# Pairing a minibinder with the edge of a beta sheet

The exposed edge of a beta sheet poses a chemical problem. Its backbone offers hydrogen bonds to almost any strand, but water satisfies those groups too, so a binder also needs side chains that fit the surrounding surface. Our target, a JAB domain-containing protein from Lachnospiraceae, presents such an edge amid nonpolar and charged residues.

Target sequence: MSSANYAVSTQMVIDDETKKIKIDKQVLDRIHIFCQIEKGMPEAGGILAGRQNISNSNLIIEHHTEPMYGDYQTRYRFTRKDLGHLSFFQELYNNSNGTIGYVGEWHTHPEDIPQYSMIDLRNWRKIYTKAETNQVQYHLIAGRKAVVIWKYSGKHLCPVKIACIYWEDFV

Starting minibinder, 70 residues: SIKEEAVDLLKDFYGPEIEKQIESIEVKPEVTKRGSPYIEVTVTLKDGSRIIINKYENGIVELELIRPVR

Predicted starting complex, target first:
Amino acid sequence: MSSANYAVSTQMVIDDETKKIKIDKQVLDRIHIFCQIEKGMPEAGGILAGRQNISNSNLIIEHHTEPMYGDYQTRYRFTRKDLGHLSFFQELYNNSNGTIGYVGEWHTHPEDIPQYSMIDLRNWRKIYTKAETNQVQYHLIAGRKAVVIWKYSGKHLCPVKIACIYWEDFV
Amino acid sequence: SIKEEAVDLLKDFYGPEIEKQIESIEVKPEVTKRGSPYIEVTVTLKDGSRIIINKYENGIVELELIRPVR
Repeated sequence: MSSANYAVSTQMVIDDETKKIKIDKQVLDRIHIFCQIEKGMPEAGGILAGRQNISNSNLIIEHHTEPMYGDYQTRYRFTRKDLGHLSFFQELYNNSNGTIGYVGEWHTHPEDIPQYSMIDLRNWRKIYTKAETNQVQYHLIAGRKAVVIWKYSGKHLCPVKIACIYWEDFV
Repeated sequence: SIKEEAVDLLKDFYGPEIEKQIESIEVKPEVTKRGSPYIEVTVTLKDGSRIIINKYENGIVELELIRPVR
């Protein structure tokens, strides 16, 4: 029993202009496990999913996928190929009657403080175009010392960094 | 004030009635493992729950709810 006398829930809250982006800490904790702290560890990744509060438009990121057998992984690249990522999202969407939606993708980089690459940017533009919703997407890149969150609103705009969360800053 | 900001954040998460459930609010300056300063706000509720709000220099907030389990 991990909590005999107490139930604990933790969220990280990030301001994005007039809305708050809330991330369940368990999502960040799982992503942290995949960080490339050892030589030879591959890039990892998945999708992010969550719900948007109707009254204040705050976003809650509460679900993610992790690398699956069919994915392509090297030290410098992660490609989400396994159909399980889509299946997982489809099941969440259906079971929530559409209240849980796609938020963005996450992946790791073998660097301390990550920056998106041109390959990442091209992929984010492709994801955005295929979504056909014009909704803002939030993509996460996890480095060895920090995770950085980028807002992407269309191929005509550069991604905007909205947060840099150092793993050692949080308990 | 720091306490007012904390109460506003709690209302956003838990609704406006949370303010009536607050027993105490304590504010404590702290530092992270890296030495970055942050403000720890501990909100104690009448039911024995605690809400710990850490406000970091970069504007990020960590919110932890600790509830007694029956």

At the start, binder residues 61, 63, 65, 67 and 69 pair backbone to backbone with target V13, Q11, S9, A7 and N5. The binder's first helix rests against target K20 and K22, while binder T32, R34 and Y56 meet the target's C-terminal end.

Every structure and binding outcome here is computed rather than measured. Each round tests one mutation against the parent sequence, the best design so far, and only improvements carry forward.

## R67->L

Would you call R67->L better, worse or a tie? A predicted tie. Binder R67, on strand 4, bonds to target A7 through its backbone, which leucine could also do. The variant's placement is uncertain, however, so we cannot say that the bond survives.

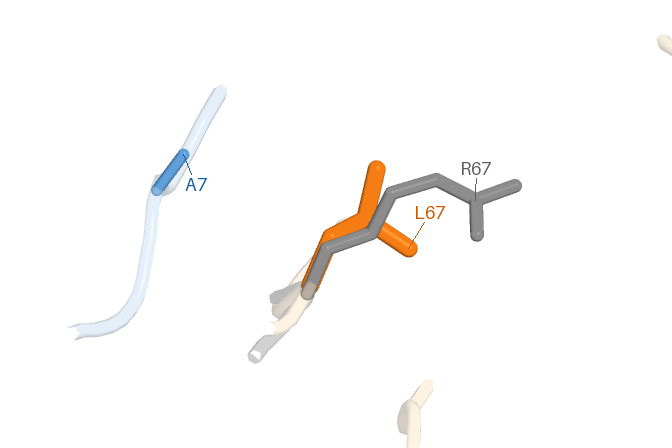
R67->L beside target A7, with the old side chain gray, the new one orange and the target blue. The close-ups each come from a single predicted structure, whose polar contacts are dashed; the text counts only contacts that most of the models share.

## T32->K

Is predicted binding gained or reduced with T32->K? Reduced. Binder T32, on strand 1, touches and hydrogen-bonds to target D169. Lysine looks like a natural partner for that acid, yet the variant has no reliable modelled position, which leaves the cause open.

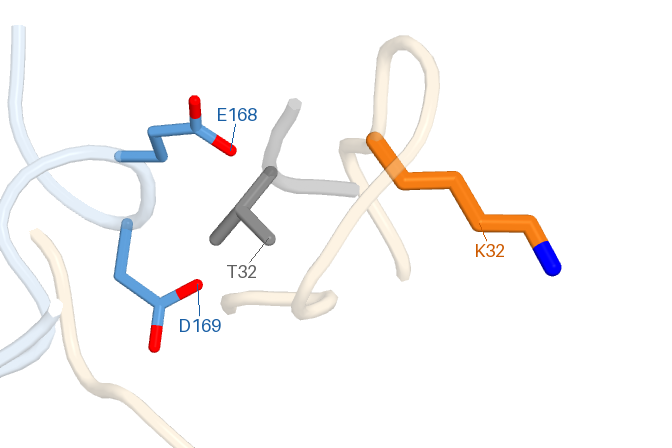
T32->K near target E168 and D169, with the variant overlaid on the parent's pose.

## D12->S

Does D12->S improve predicted binding? Yes, greatly, and this becomes the parent sequence. Binder D12, on the first helix, only grazes the target. With serine, the position makes backbone hydrogen bonds to target N56 and N58, plus a further bond to N58.

The smaller, neutral residue may let the helix settle closer. Binder F13 also gains contact with target I60, and binder L63 with target V13, although binder T32 releases target D169.

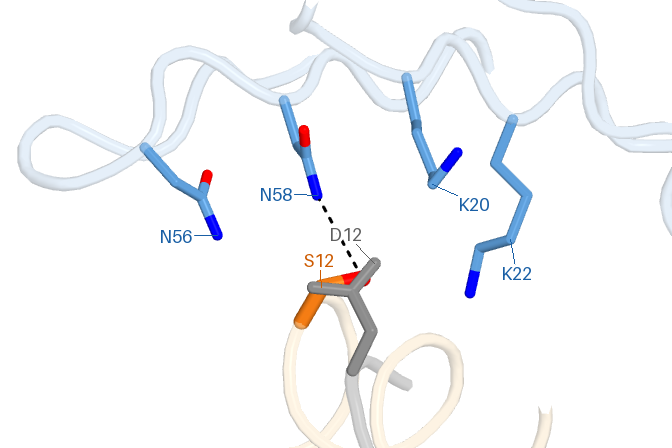
D12->S among target K20, K22, N56 and N58.

## L63->K

Could L63->K cost the binder some grip? Yes, the predicted grip loosens sharply. Binder L63, on strand 4, pairs with the backbone of target Q11 and leans on target V13. The variant cannot be placed confidently, but a charge plausibly suits that nonpolar contact poorly.

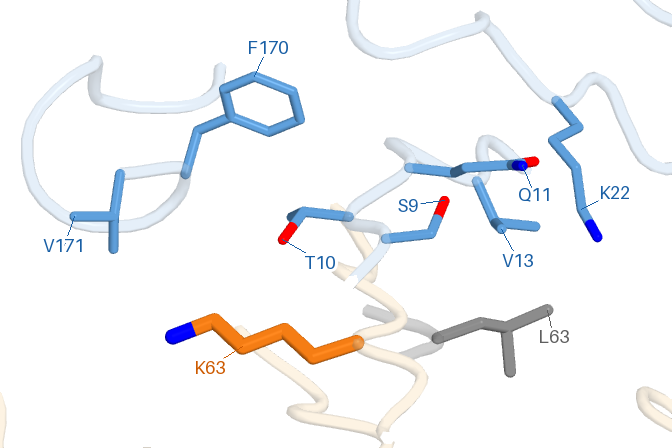
L63->K with target residues including Q11, V13 and K22.

## E62->D

Is E62->D better, worse or a tie? Far worse, by prediction. Binder E62, on strand 4, lies against target T10 and M12, whereas aspartate only brushes target Q11, M12 and F170. Since the charge is unchanged, the shorter reach is the likely cause.

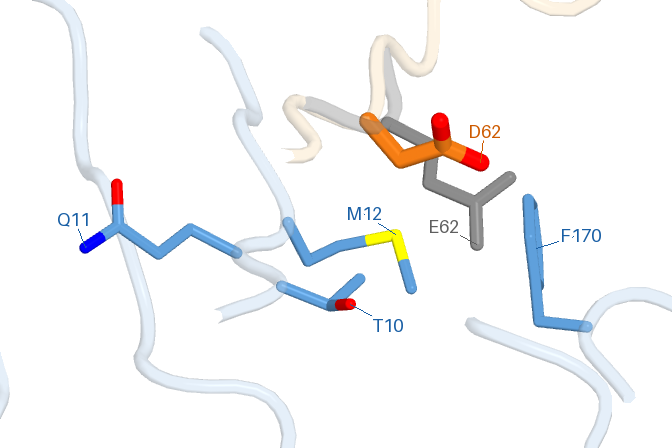
E62->D beside target T10, Q11, M12 and F170.

## I60->M

Does I60->M raise or lower modelled binding? It lowers it. Binder I60, on strand 4, nestles against target I14, I165 and F170, and methionine exchanges these for target M12. Both side chains are nonpolar, so the branched shape of isoleucine probably fits better.

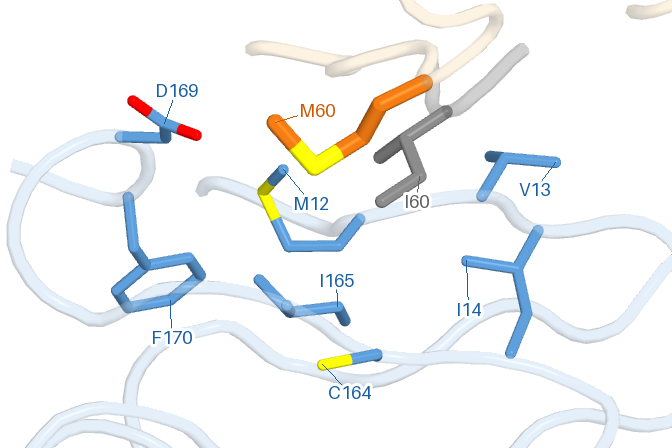
I60->M with target residues including M12, I14, I165 and F170.

## L63->Y

Is L63->Y an improvement? No, it is a large predicted regression. Leucine's contacts with target Q11 and V13 give way to an uncertain arrangement. The ring may be too bulky, though no dependable structure shows this.

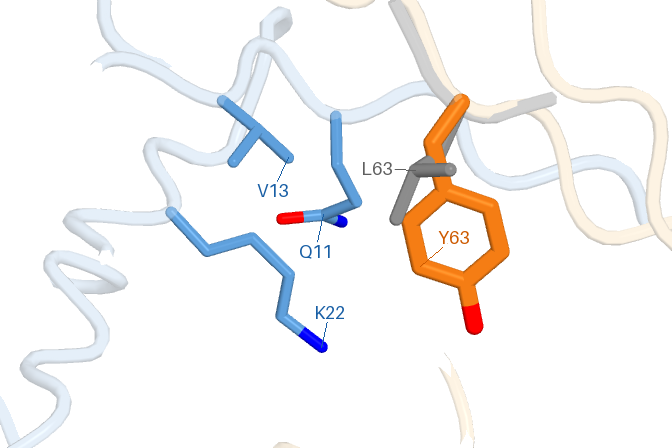
L63->Y near target Q11, V13 and K22.

## Y56->K

Might Y56->K weaken the binder's hold? No, the computed hold stays about as before, and tyrosine is retained. This strand 3 position trades contact with target F170 for a hydrogen bond to the backbone of target D169. Binder Y38 and E62 also pick up target V171, so gains may balance the loss.

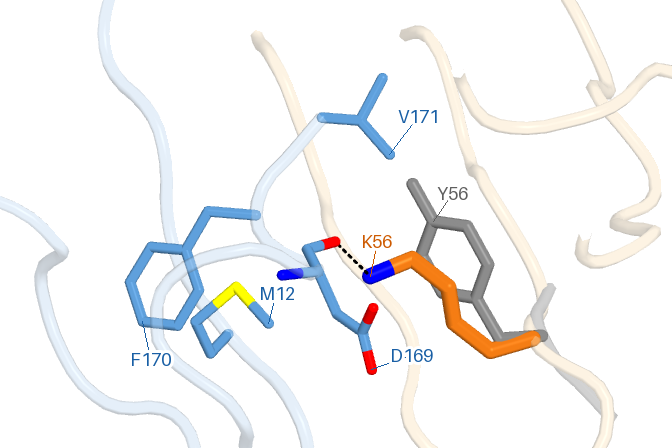
Y56->K beside target M12, D169, F170 and V171.

## F13->Y

How would you tag F13->Y: better, worse or tie? Predicted binding is far worse. From the first helix, binder F13 sits among target V13, K20, K22, N58 and I60. Tyrosine adds only a hydroxyl, yet no trustworthy placement emerges. Perhaps this enclosed spot lacks room for a polar group.

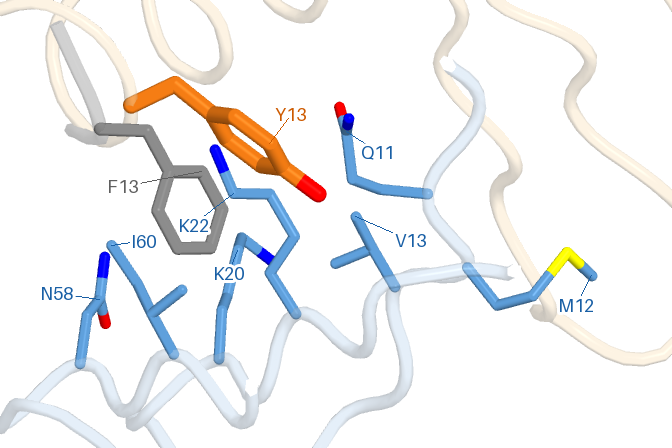
F13->Y overlaid on the parent's pose, with target residues including V13, K20, K22, N58 and I60.

## L65->T

Is binding expected to be gained or reduced with L65->T? Gained, so threonine joins the parent sequence. Either residue pairs with the backbone of target S9, and binder I60 loses target I14, so the contacts do not explain the gain. Threonine's general preference for strands is one possibility.

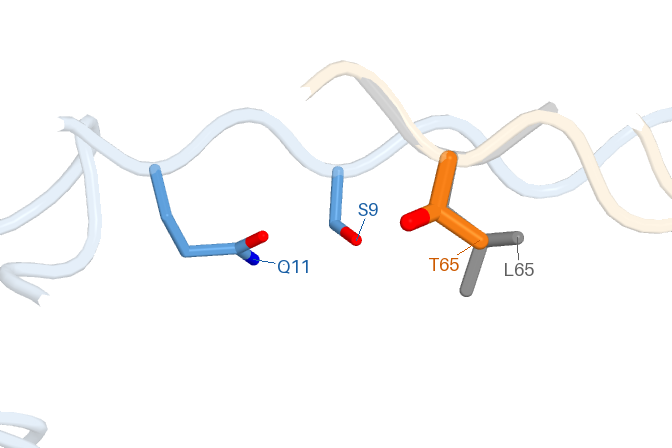
L65->T beside target S9 and Q11.

## E62->M

Does E62->M represent an improvement? Yes, a large predicted one, and it enters the parent sequence. Where glutamate meets target T10 and M12, methionine keeps M12 and reaches target K25, F170 and V171. Binder T32 also regains target D169.

Recall how aspartate fares here. Together, these rounds suggest that the position needs length and prefers a nonpolar tip, which costs less to bury than a carboxylate.

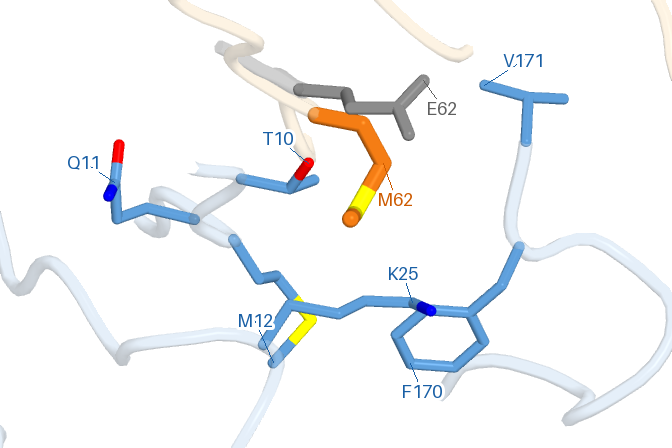
E62->M with target residues including M12, K25, F170 and V171.

## L63->Q

Could L63->Q loosen the grip? Yes, the modelled grip is far weaker. Glutamine keeps the backbone bond to target Q11 and adds a hydrogen bond to target K22, but both it and binder F13 lose target V13. The polar bond apparently cannot replace leucine's fit.

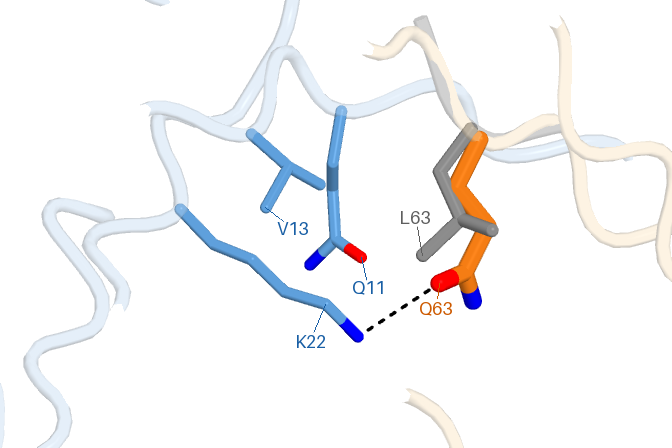
L63->Q beside target Q11, V13 and K22.

## R34->V

Better, worse or a tie for R34->V? Far worse in the prediction. From a loop, binder R34 lies along target Y166, E168 and D169, forming a salt bridge with D169. Valine makes no lasting contact, and binder T32 and S36 lose their bonds to that acid too. Arginine may anchor the whole group.

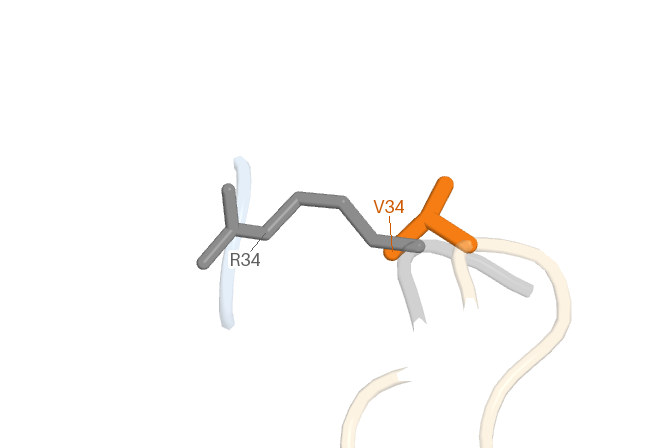
R34->V, with the parent binder overlaid on the variant's pose.

## P68->N

Does predicted binding rise or fall with P68->N? It falls steeply. Binder P68, ending strand 4, hardly meets target N5 and Y6, while asparagine rests against Y6. The contacts do not account for the loss; proline's rigidity may help shape this end of the strand.

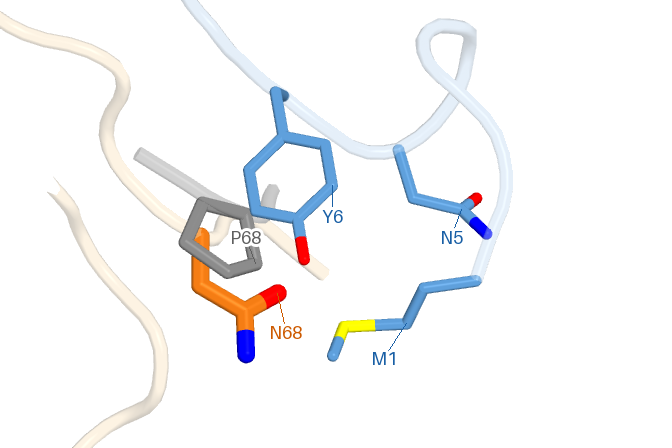
P68->N near target M1, N5 and Y6.

## R34->Q

Does R34->Q improve on the parent sequence? No, it is a predicted regression. Glutamine merely skims target E168, and the salt bridge to target D169 disappears. A fairly long polar side chain seems insufficient without arginine's charge and reach.

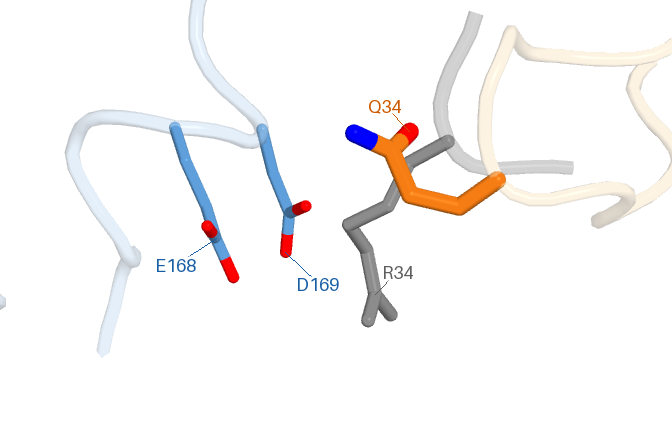
R34->Q near target E168 and D169, with the parent binder overlaid on the variant's pose.

## V61->T

Could V61->T cost some hold on the target? Yes, the predicted hold slackens. On strand 4, both residues touch target V13 and pair with its backbone. A hydroxyl may be unwelcome beside that nonpolar side chain, though binder T32 also loses target D169 and V171.

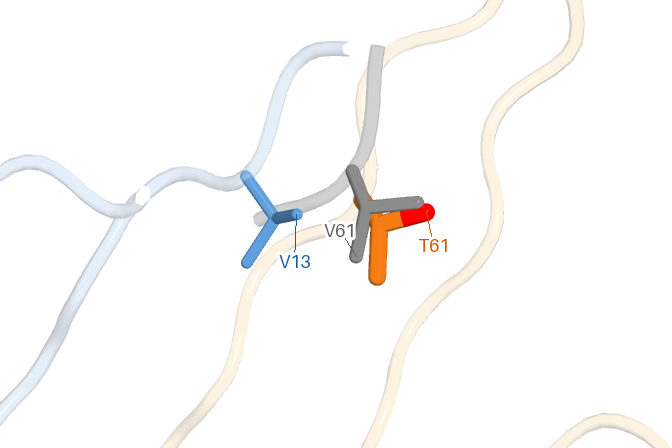
V61->T beside target V13.

## N54->E

Which tag fits N54->E: better, worse or tie? Worse, as computed. Binder N54, on strand 3, touches target V171, while glutamate finds no stable partner. The target's acidic C-terminal end may repel the added negative charge.

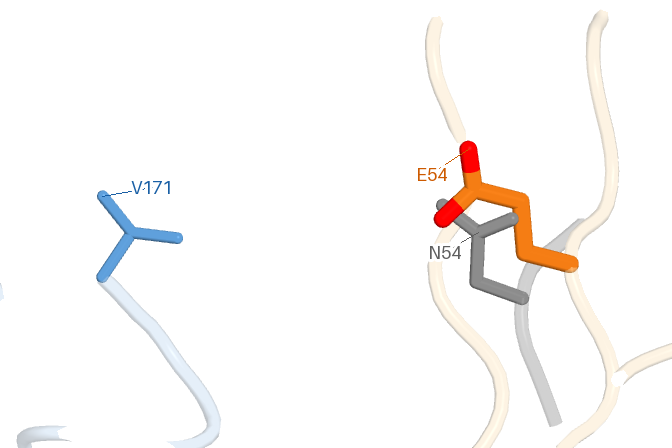
N54->E near target V171.

## L63->M

Is modelled binding gained or reduced with L63->M? Greatly reduced. Methionine preserves the backbone bond to target Q11 and the contact with target V13, so the local contacts offer no explanation, although binder T32 loses target D169 and V171. With lysine, tyrosine and glutamine also faring badly, leucine's particular shape seems to matter.

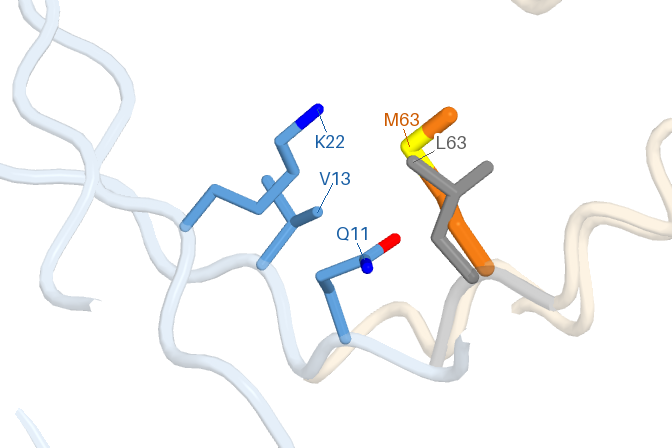
L63->M beside target Q11, V13 and K22.

## What does this target want from a binder?

The best design carries D12->S, L65->T and E62->M. It is predicted to bind far better than the start, with a confidently modelled interface.

Final sequence: SIKEEAVDLLKSFYGPEIEKQIESIEVKPEVTKRGSPYIEVTVTLKDGSRIIINKYENGIVMLETIRPVR

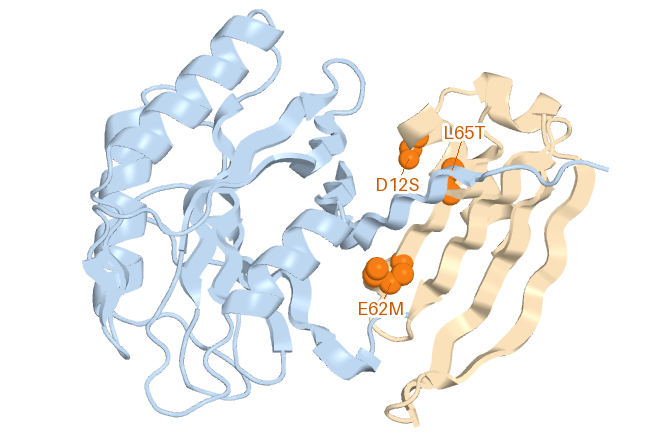
The whole final complex, with the target pale blue, the binder pale orange and the mutated side chains as orange spheres.

The predictions favor a binder strand paired along target N5 to V13, with closely fitted nonpolar side chains: isoleucine at 60, valine at 61, methionine at 62 and leucine at 63. Farther along, they prefer threonine at 65 and proline at 68, possibly for backbone shape. On the binder's helix, they favor a small polar serine at 12, facing target N56 and N58, and phenylalanine at 13, against target V13. Around target D169, they favor binder R34 supported by T32.

Binder positions 56 and 67 each tolerate the one substitution tried. The changes to avoid, by prediction, are shortening residue 62, replacing L63 or P68, removing arginine at 34, adding a hydroxyl at 13 or 61, and placing an acid at 54.